# Fitting a nanobody to the helix and strand edge of a copper chaperone

How can one binder satisfy both the greasy side of a helix and the polar edge of a strand? This site, on a copper chaperone from Xanthocytophaga, posed that problem. Its leucines and tryptophan offered nonpolar surface, while a lysine, several amide side chains and exposed backbone offered charge pairing and hydrogen bonds.

Target sequence: MTITTTQNDILIFRTNIRNKKDLLTITPVLNADTRILHWNIAQDDTDRVLRVKSNSSVLYPQDIIFLLREAGFFCEELPD

Starting nanobody (VHH): QVQLVESGGGLVQAGASLRLSCAASGSFSWDDVIIMGWYRQAPGKQRELVAAIEGDSDEINYADSVKGRFTISRDRAKNMVYLQMNSLKPEDTAVYYCNFLAQSSSIIPFSWGQGTQVTVSS

Computed backbone of the complex, before any changes:
């Protein structure tokens, strides 16, 4: 995807993050990456959608996919 | 709105102690907290988890590099979280942040504050 320089670069993913154990595992992983300005997980979504707002034009979907898969989670980009 | 403010950092010699504080204000409630933790970021490195308290169980976890030297604690009545840092090493030099994950209809970590600088000289 073409990267813009705006602060509204939002990446959207389907995940299998389900419960408190999963959150305890993934939170320090996502919080370690300072290219991530903001993230959230929709709690009532069947796809458990992860939204990631970037503060950098060099954060790509594959970076987030890598972070989640290394932590043991399913993650695939959702086109919007 | 919840605001977190870190304090207590400083310049100290190796072997010294410091106590960091994190004050939560605004509409903060411990009943909403999934996890509360201290993170640190040294120049040129990623931010890493140092210590965490689970909101409902009081289970505590430490990074291996700080076990036995650092102690996380909280004062529920004052909405304070502390990090007691003993036997400080130059490797502990970093900006320290507190952050928490709140329970809601969407799971959102709290925004990062300015942090507090800890510098440990040899």
């Amino acid at each position: 995807m073409t990267i813009t320089t705006t602060q509204n670069d939002i990446l959207i993913f389907r995940t299998n993050i389900r419960n408190k154990k999963d959150l305890l595992t993934i939170t320090p992983v996502l919080n370690a990456d300072t290219r991530i300005l903001h993230w959230n997980i929709a709690q009532d979504d069947t796809d458990r959608v992860l939204r990631v707002k970037s503060n950098s034009s060099v954060l790509y979907p594959q970076d987030i996919i890598f972070l989640l898969r290394e932590a043991g989670f399913f993650c695939e980009e959702l086109p919007d | 709105q919840v605001q977190l403010v870190e304090s207590g950092g400083g310049l100290v010699q190796a072997g010294a102690s410091l106590r960091l504080s994190c004050a939560a204000s605004g509409s903060f409630s411990w009943d909403d907290v999934i996890i509360m933790g201290w993170y640190r970021q040294a120049p040129g490195k990623q931010r890493e988890l140092v210590a965490a308290i689970e909101g409902d169980s009081d289970e505590i976890n430490y990074a291996d590099s700080v076990k036995g030297r650092f102690t996380i604690s909280r004062d529920r009545a004052k909405n304070m979280v502390y990090l007691q840092m003993n036997s400080l090493k130059p490797e502990d030099t970093a900006v320290y942040y507190c952050n928490f994950l709140a329970q809601s209809s969407s799971i959102i970590p709290f925004s990062w504050g300015q942090g507090t600088q800890v510098t440990v000289s040899s």

Residues are numbered sequentially along each chain, not by an antibody scheme. Every structure and every effect on binding came from computer prediction, and none was measured. Each variant carried mutations in the nanobody and was compared with the parent, the best design up to that point.

At the start, the binder's CDR1 and CDR2 loops met the target's helical surface around Lys20, Leu23 and Leu24. Framework residues covered target Pro28 and Asn31, and CDR3 reached across to target Trp39, Ile41 and Gln43.

## p.Leu101Gly

Leu101, in CDR3, rested against target Leu23, Thr27 and Trp39. Replacing it with glycine made the modelled interaction weaker, and the variant could not be placed reliably on the target. Glycine has no side chain, so the mutation probably emptied a nonpolar space between helix and strand.

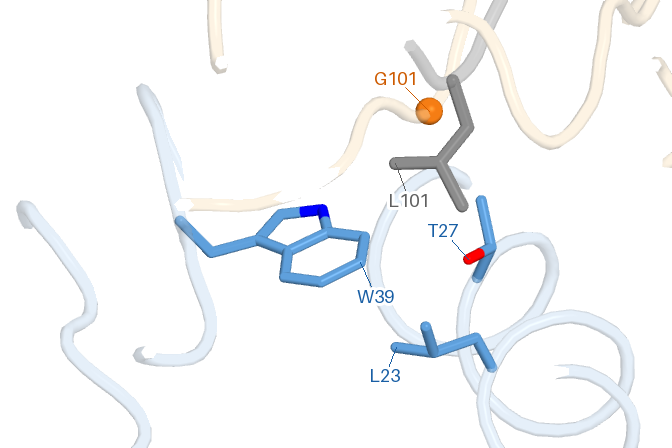
p.Leu101Gly beside target Leu23, Thr27 and Trp39, with the old side chain in gray, the new one in orange and target residues in blue. Each close-up shows one of several predicted models, with close polar atoms joined by dashes; the description keeps to bonds found in a majority of the models.

## p.Glu54Asp

In CDR2, Glu54 formed a salt bridge with target Lys20 and leaned on Leu24. With aspartate, the modelled interaction became much stronger, and this variant became the parent.

Asp54 kept the salt bridge but gave up the Leu24 contact. In CDR3, Gln103 and the Ser104 backbone gained hydrogen bonds to target Gln43, and Ile107 settled against target Ile41. An acid shorter by one methylene may have held the lysine while letting the whole binder seat better.

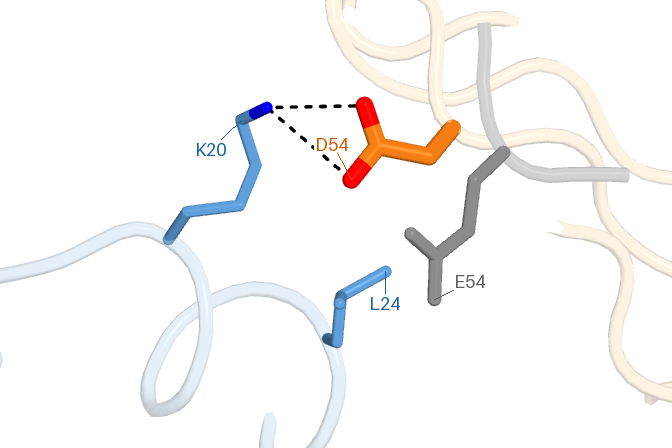
p.Glu54Asp with target Lys20 and Leu24.

## p.Leu101Trp

Leu101, now touching target Thr27 and Trp39, was changed to tryptophan. The modelled interaction was far weaker, with no dependable binding arrangement. The indole ring was probably too large for the space. Together with the glycine result, this suggested a need for a medium-sized nonpolar side chain.

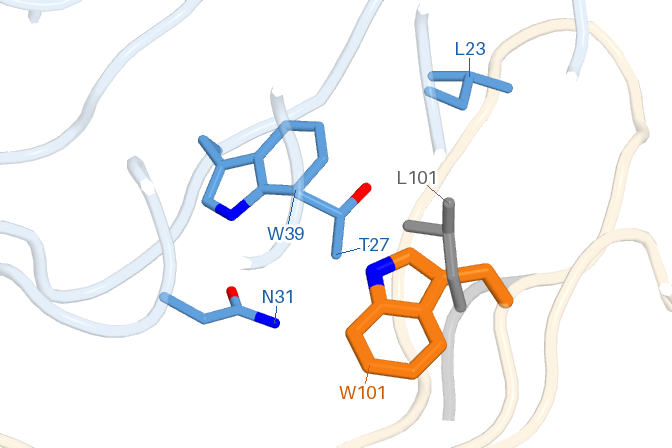
p.Leu101Trp among target Leu23, Thr27, Asn31 and Trp39.

## p.Ile34Trp

Ile34 of CDR1 only grazed target Lys20 and Leu23. Tryptophan here weakened the modelled interaction greatly.

Trp34 did lie against both residues, and Leu101 regained target Leu23. However, CDR3 lost the Ser104 hydrogen bond to target Gln43 and the Ile107 contact with target Ile41. This particular ring may have gained its local contacts by shifting the neighbouring loop.

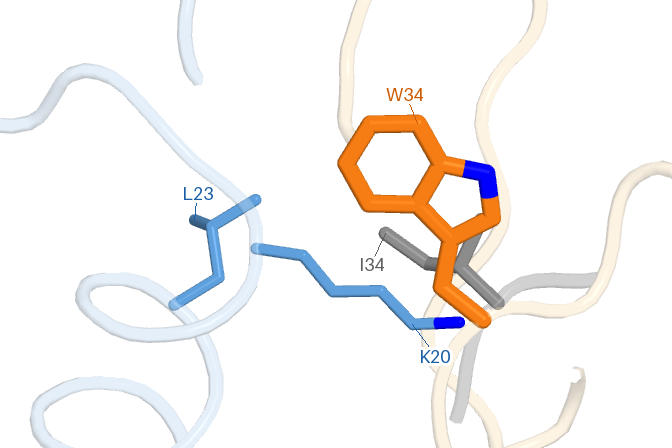
p.Ile34Trp next to target Lys20 and Leu23.

## p.Asp54Gly + p.Leu101Gly + p.Ile107Val + p.Ile108Leu

Asp54 paired with target Lys20, and Leu101 touched Thr27 and Trp39. Ile107 contacted target Leu23, Ile41 and Gln43 and made a backbone hydrogen bond with Ile41, while Ile108 lay against target Asn40.

Changing all four left the modelled interaction much weaker, and no trustworthy pose emerged. Gly101 had already been harmful alone, and glycine at 54 cannot form a salt bridge, but the share of each mutation was unknown.

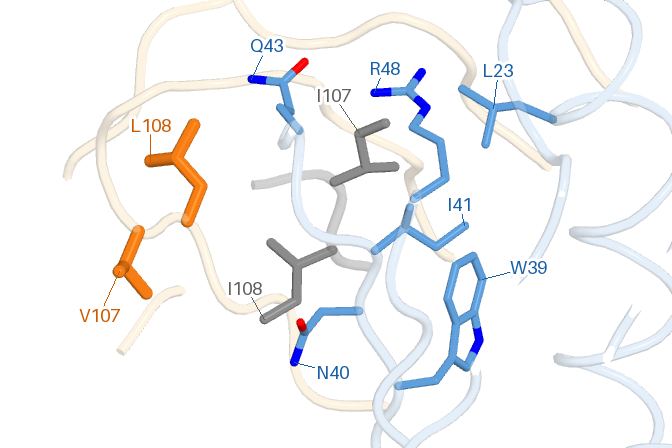
p.Ile107Val and p.Ile108Leu, with the variant laid onto the parent's pose near target Leu23, Trp39, Asn40, Ile41 and Gln43.

## p.Ile34Leu + p.Ser105Arg + p.Ile107His + p.Ile108Leu

Ile34 lay at the fringe of target Lys20 and Leu23, and Ser105 brushed target Gln43. Ile107 held the strand at target Ile41, with further contacts to Leu23 and Gln43, and Ile108 met target Asn40. The four substitutions produced a far weaker modelled interaction.

Leu34 contacted target Lys20 and Leu108 kept Asn40, but Arg105 only skimmed target Ala42 to Asp44. His107 retained just a faint contact with target Asn40, and the hydrogen bonds from Gln103 and Ser104 to target Gln43 vanished. CDR3 seemed to have loosened from the strand, though no single mutation could be blamed.

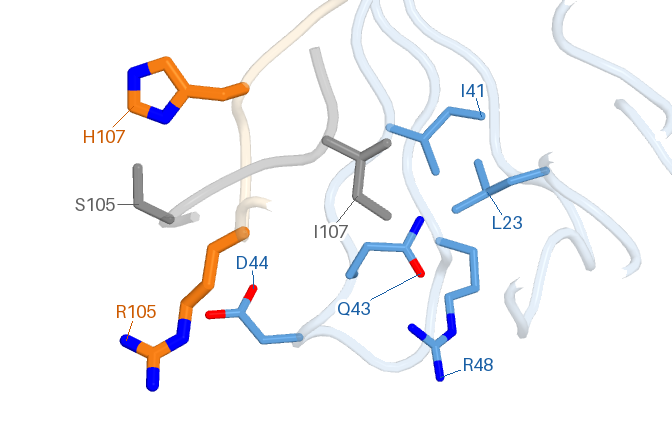
p.Ile107His and p.Ser105Arg near target Leu23, Ile41, Gln43 and Asp44.

## p.Ile108Ala

Ile108, which lay against target Asn40, was trimmed to alanine. The modelled interaction grew stronger, and the mutation was carried forward.

Ala108 still reached target Asn40, now joined by Ser106. Framework Arg47 gained a backbone hydrogen bond with target Ala32, although Ile107 left target Ile41. A bulky hydrophobic group apparently offered little beside the polar asparagine, and a methyl group may have given the loop room to settle.

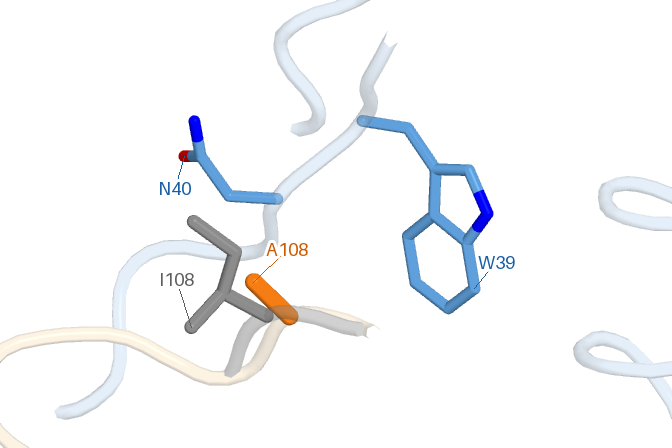
p.Ile108Ala with target Trp39 and Asn40.

## p.Pro109Glu

The ring of Pro109 sat against target Trp39. Glutamate in its place gave a weaker modelled interaction.

Glu109 kept that contact and added hydrogen bonds to target Asn31 and Trp39, but Leu101 lost target Thr27 and Ser106 lost target Asn40. In this loop, the new bonds may not have repaid the loss of proline's rigidity and the cost of partly burying a charge.

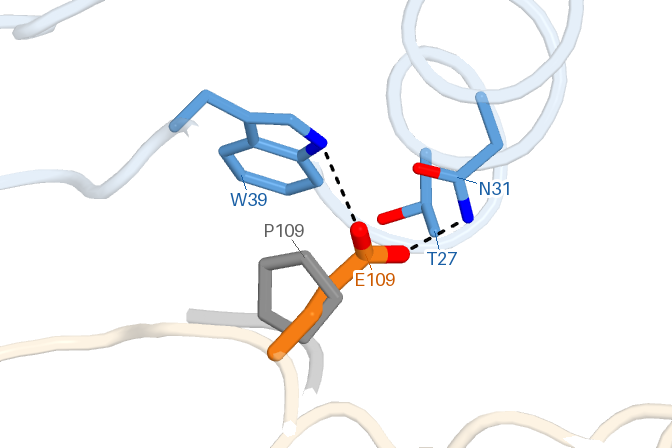
p.Pro109Glu near target Thr27, Asn31 and Trp39.

## p.Phe110Pro

Phe110 had no lasting contact with the target. When it became proline, the modelled interaction weakened.

Pro110 made no steady contact either, while Ile35 lost target Thr27 and Ser106 lost target Asn40. The effect was presumably indirect, since a second proline directly after Pro109 would restrict the shapes open to CDR3.

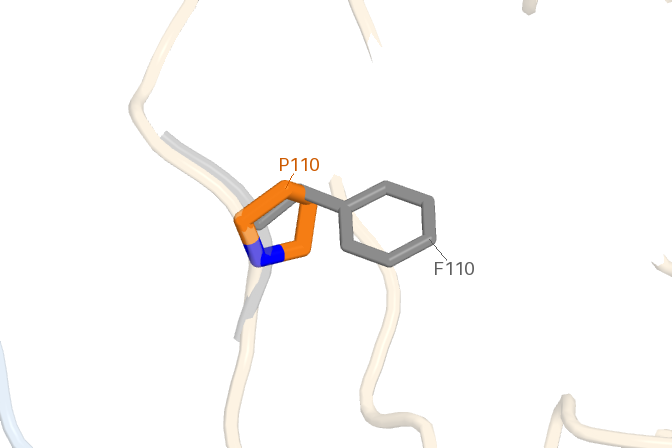
p.Phe110Pro, with no target residue close enough to be drawn.

## p.Asp54Glu + p.Ser105Asp + p.Ser106Gly + p.Pro109Glu

In the parent, Asp54 paired with target Lys20, Ser105 brushed Gln43, Ser106 touched Asn40 and Pro109 met Trp39. Mutating them together made the modelled interaction much weaker.

CDR3 slid along the strand. Gly106 made backbone hydrogen bonds with target Gln43 and Asp44, Ala108 did so with target Ile41, and Glu109 hydrogen-bonded to target His38. Meanwhile, Glu54 touched target Leu24 without a salt bridge, and contacts with target Thr27, Pro28 and Ala32 were lost. Asp105 also sat near the like-charged target Asp44. The losses along the helix plausibly outweighed the new strand pairing.

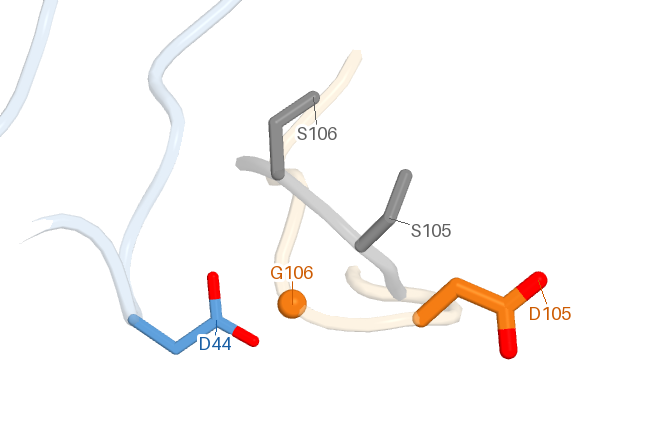
p.Ser106Gly and p.Ser105Asp near target Asp44, with the parent laid onto the variant's pose.

## p.Pro109Asp

Pro109, the neighbour of target Trp39, was next replaced by aspartate alone. A much weaker modelled interaction resulted.

Asp109 turned to target His38 and Asn40. Asn99 gained a hydrogen bond to target Asn31, and Ser106 a backbone bond with target Gln43. However, Ile107 left target Leu23, and Arg47 lost its bond to target Ala32. Position 109 no longer covered the tryptophan, so polar contacts had probably come at the expense of useful nonpolar ones.

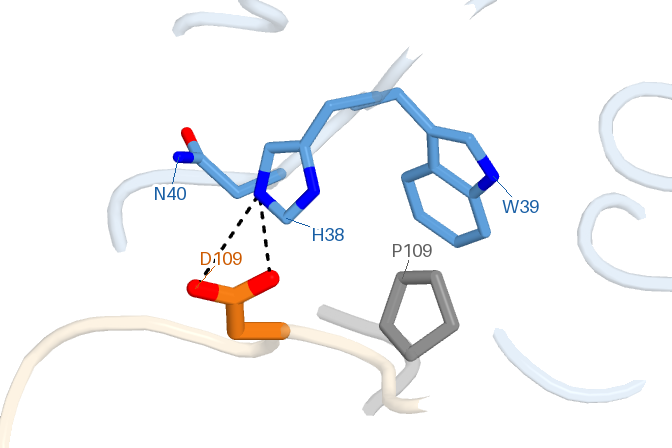
p.Pro109Asp near target His38, Trp39 and Asn40, with the parent laid onto the variant's pose.

## p.Asp54Gly + p.Leu101Val + p.Ser104Thr + p.Ser105Arg

Asp54 supplied a salt bridge to target Lys20, Leu101 contacted target Thr27 and Trp39, and both serines lightly touched target Gln43. With these four mutations, the modelled interaction was weaker.

Val101 preserved the leucine's contacts, and Thr104 and Arg105 stayed marginal. Gly54 had no salt bridge, Ile34 lost target Lys20, and contacts with target Ala32 and Asn40 also went. Releasing the lysine was a likely cause, though it was not tested separately.

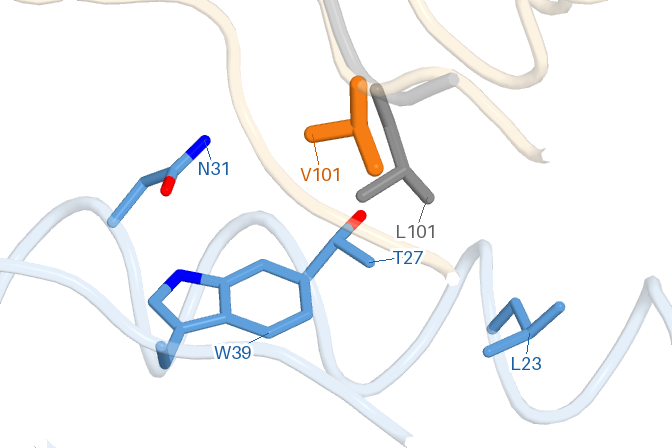
p.Leu101Val among target Leu23, Thr27, Asn31 and Trp39.

## p.Met36Ile + p.Ser106Gly + p.Pro109Glu + p.Phe110Pro

Neither Met36 in CDR1 nor Phe110 touched the target steadily, while Ser106 met target Asn40 and Pro109 met target Trp39. This combination made the modelled interaction stronger and became the new parent.

Pro110 took over target Trp39, and Glu109 lay along target His38 and Asn40, hydrogen-bonding to the histidine. Gly106 paired with the backbone of target Gln43, and Asn99 bonded to target Asn31. Binder Tyr39 and Asp56 gained packing with target Pro28 and Lys20, respectively. Ile107 gave up target Leu23 and its bond to Ile41, Arg47 lost its bond to target Ala32, and Ile36 made no steady contact.

Glu109 and Pro110 had each been unfavourable alone. Together they may have let the loop shift by one residue while keeping a proline on the tryptophan, although credit belonged only to the whole set.

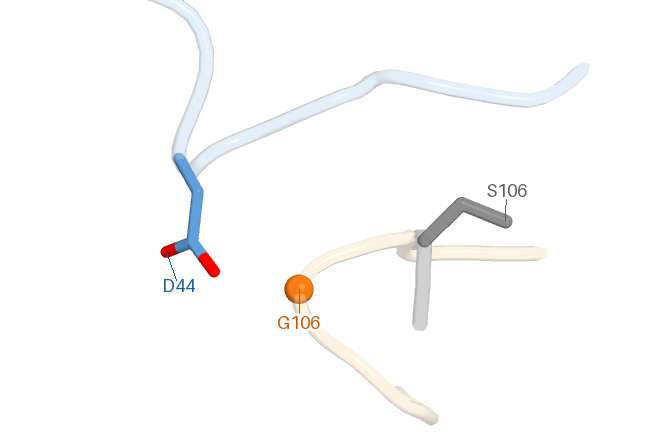
p.Ser106Gly near target Asp44, with the parent laid onto the variant's pose.

## p.Ile35Leu

Ile35 in CDR1 covered target Leu24 and Thr27. Leucine left the modelled interaction essentially unchanged, so the parent was kept. Leu35 made the same contacts, though Asp56 lost its packing with target Lys20 and Leu101 with target Leu23. This patch seemed to accept either branching pattern.

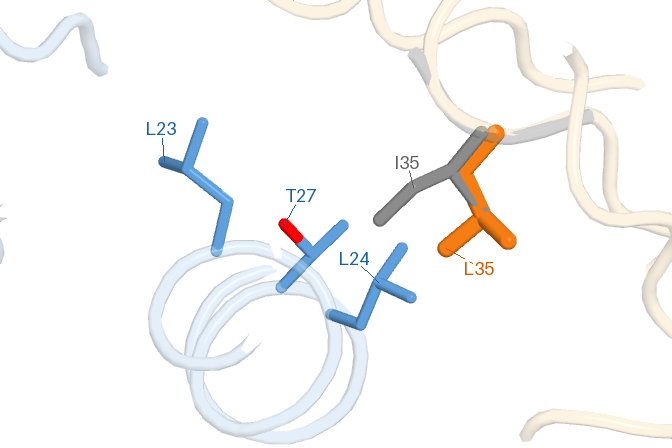
p.Ile35Leu with target Leu23, Leu24 and Thr27.

## p.Ile34Gln + p.Ile35Ala + p.Asp54Arg + p.Glu109Asp

Ile34 and Ile35 together covered target Lys20, Leu23, Leu24 and Thr27. Asp54 paired with Lys20, and Glu109 engaged target His38 and Asn40. Substituting all four weakened the modelled interaction.

Gln34 and Ala35 hardly reached the helix, and Arg54 lay against target Leu24 with no salt bridge. Asp109 kept the bond to target His38, and Gln103 gained one to target Gln43. Reduced nonpolar cover and the missing charge pair could both have contributed.

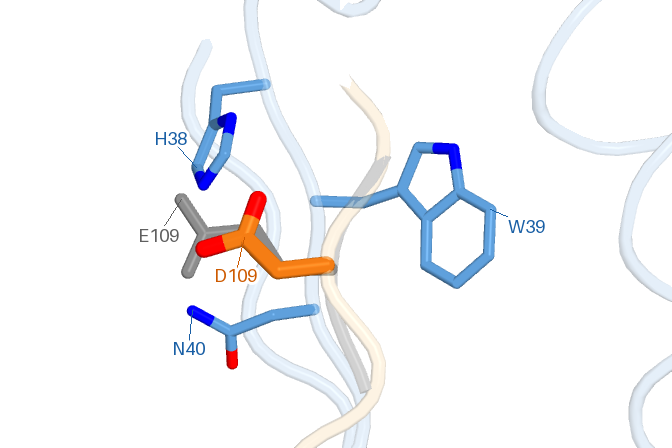
p.Glu109Asp beside target His38, Trp39 and Asn40.

## p.Asp56Arg

Asp56 in CDR2 lay against target Lys20 and formed a salt bridge with it. After the charge was reversed, the modelled interaction was about as strong as before, and the parent stayed. Arg56 put a positive charge near the lysine, so the contacts did not explain this tolerance. Perhaps Asp54 was a sufficient partner.

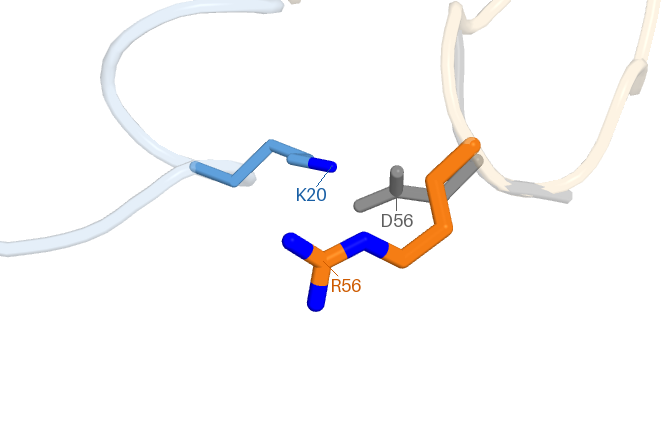
p.Asp56Arg near target Lys20.

## p.Ile34Tyr

Ile34, resting on target Lys20 and Leu23, was changed to tyrosine. This made no appreciable difference to the modelled interaction and was not carried forward. Tyr34 kept both contacts and added a hydrogen bond to target Gln43. An aromatic ring could therefore fit here, so the earlier tryptophan result may have reflected its greater bulk or the different parent.

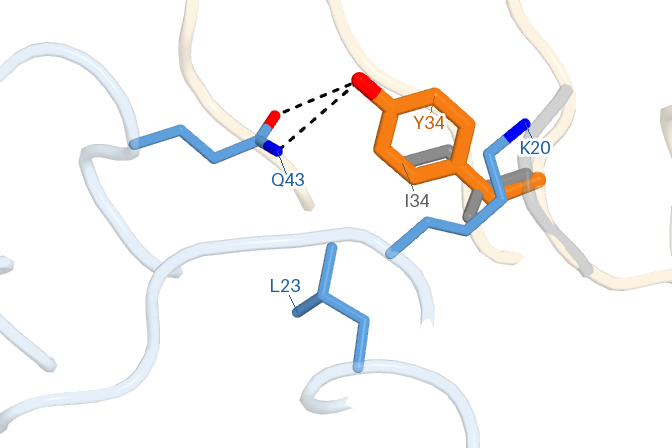
p.Ile34Tyr with target Lys20, Leu23 and Gln43.

## The resulting design

The best design carried p.Met36Ile + p.Glu54Asp + p.Ser106Gly + p.Ile108Ala + p.Pro109Glu + p.Phe110Pro. Its modelled interaction was far stronger than that of the starting nanobody, and its interface was predicted with confidence.

Final sequence: QVQLVESGGGLVQAGASLRLSCAASGSFSWDDVIIIGWYRQAPGKQRELVAAIDGDSDEINYADSVKGRFTISRDRAKNMVYLQMNSLKPEDTAVYYCNFLAQSSGIAEPSWGQGTQVTVSS

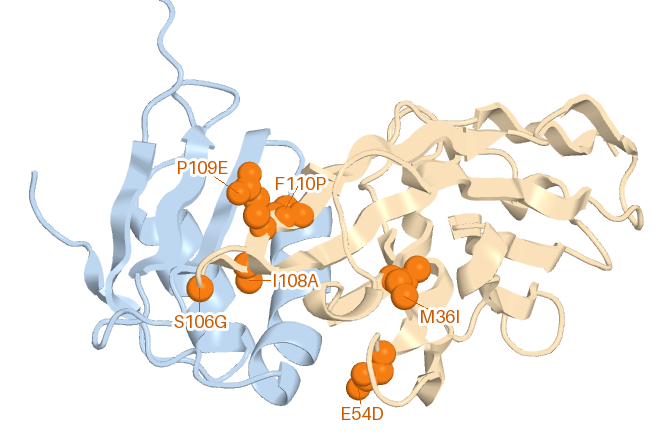
The whole final complex, with the target in pale blue, the binder in pale orange and side chains that differ from the start as orange spheres.

## What this target wants from a binder

Along the helix, the predictions favoured a short acid at binder position 54 for target Lys20, while the charge at 56 mattered little. They favoured nonpolar cover at 34 and 35, where tyrosine and leucine, respectively, were tolerated. Position 101 suited a medium aliphatic side chain spanning target Leu23, Thr27 and Trp39. Binder Tyr39, Arg47, Leu49, Asn99 and Trp112 covered the region around target Pro28 and Asn31, but were never varied.

Along the strand, the predictions favoured small residues in CDR3, with the backbones of Gly106 and Ala108 bonding to target Gln43 and Ile41, and Ile107 lying against target Asn40. They also favoured a proline against target Trp39, with Glu109 facing target His38 as part of the combination that placed that proline at 110.

The predictions argued against glycine or tryptophan at 101, tryptophan at 34, and an acid at 109 or proline at 110 introduced alone. Extra hydrogen bonds generally did not strengthen the modelled interaction when they came with the loss of the Asp54 salt bridge or of existing nonpolar contacts.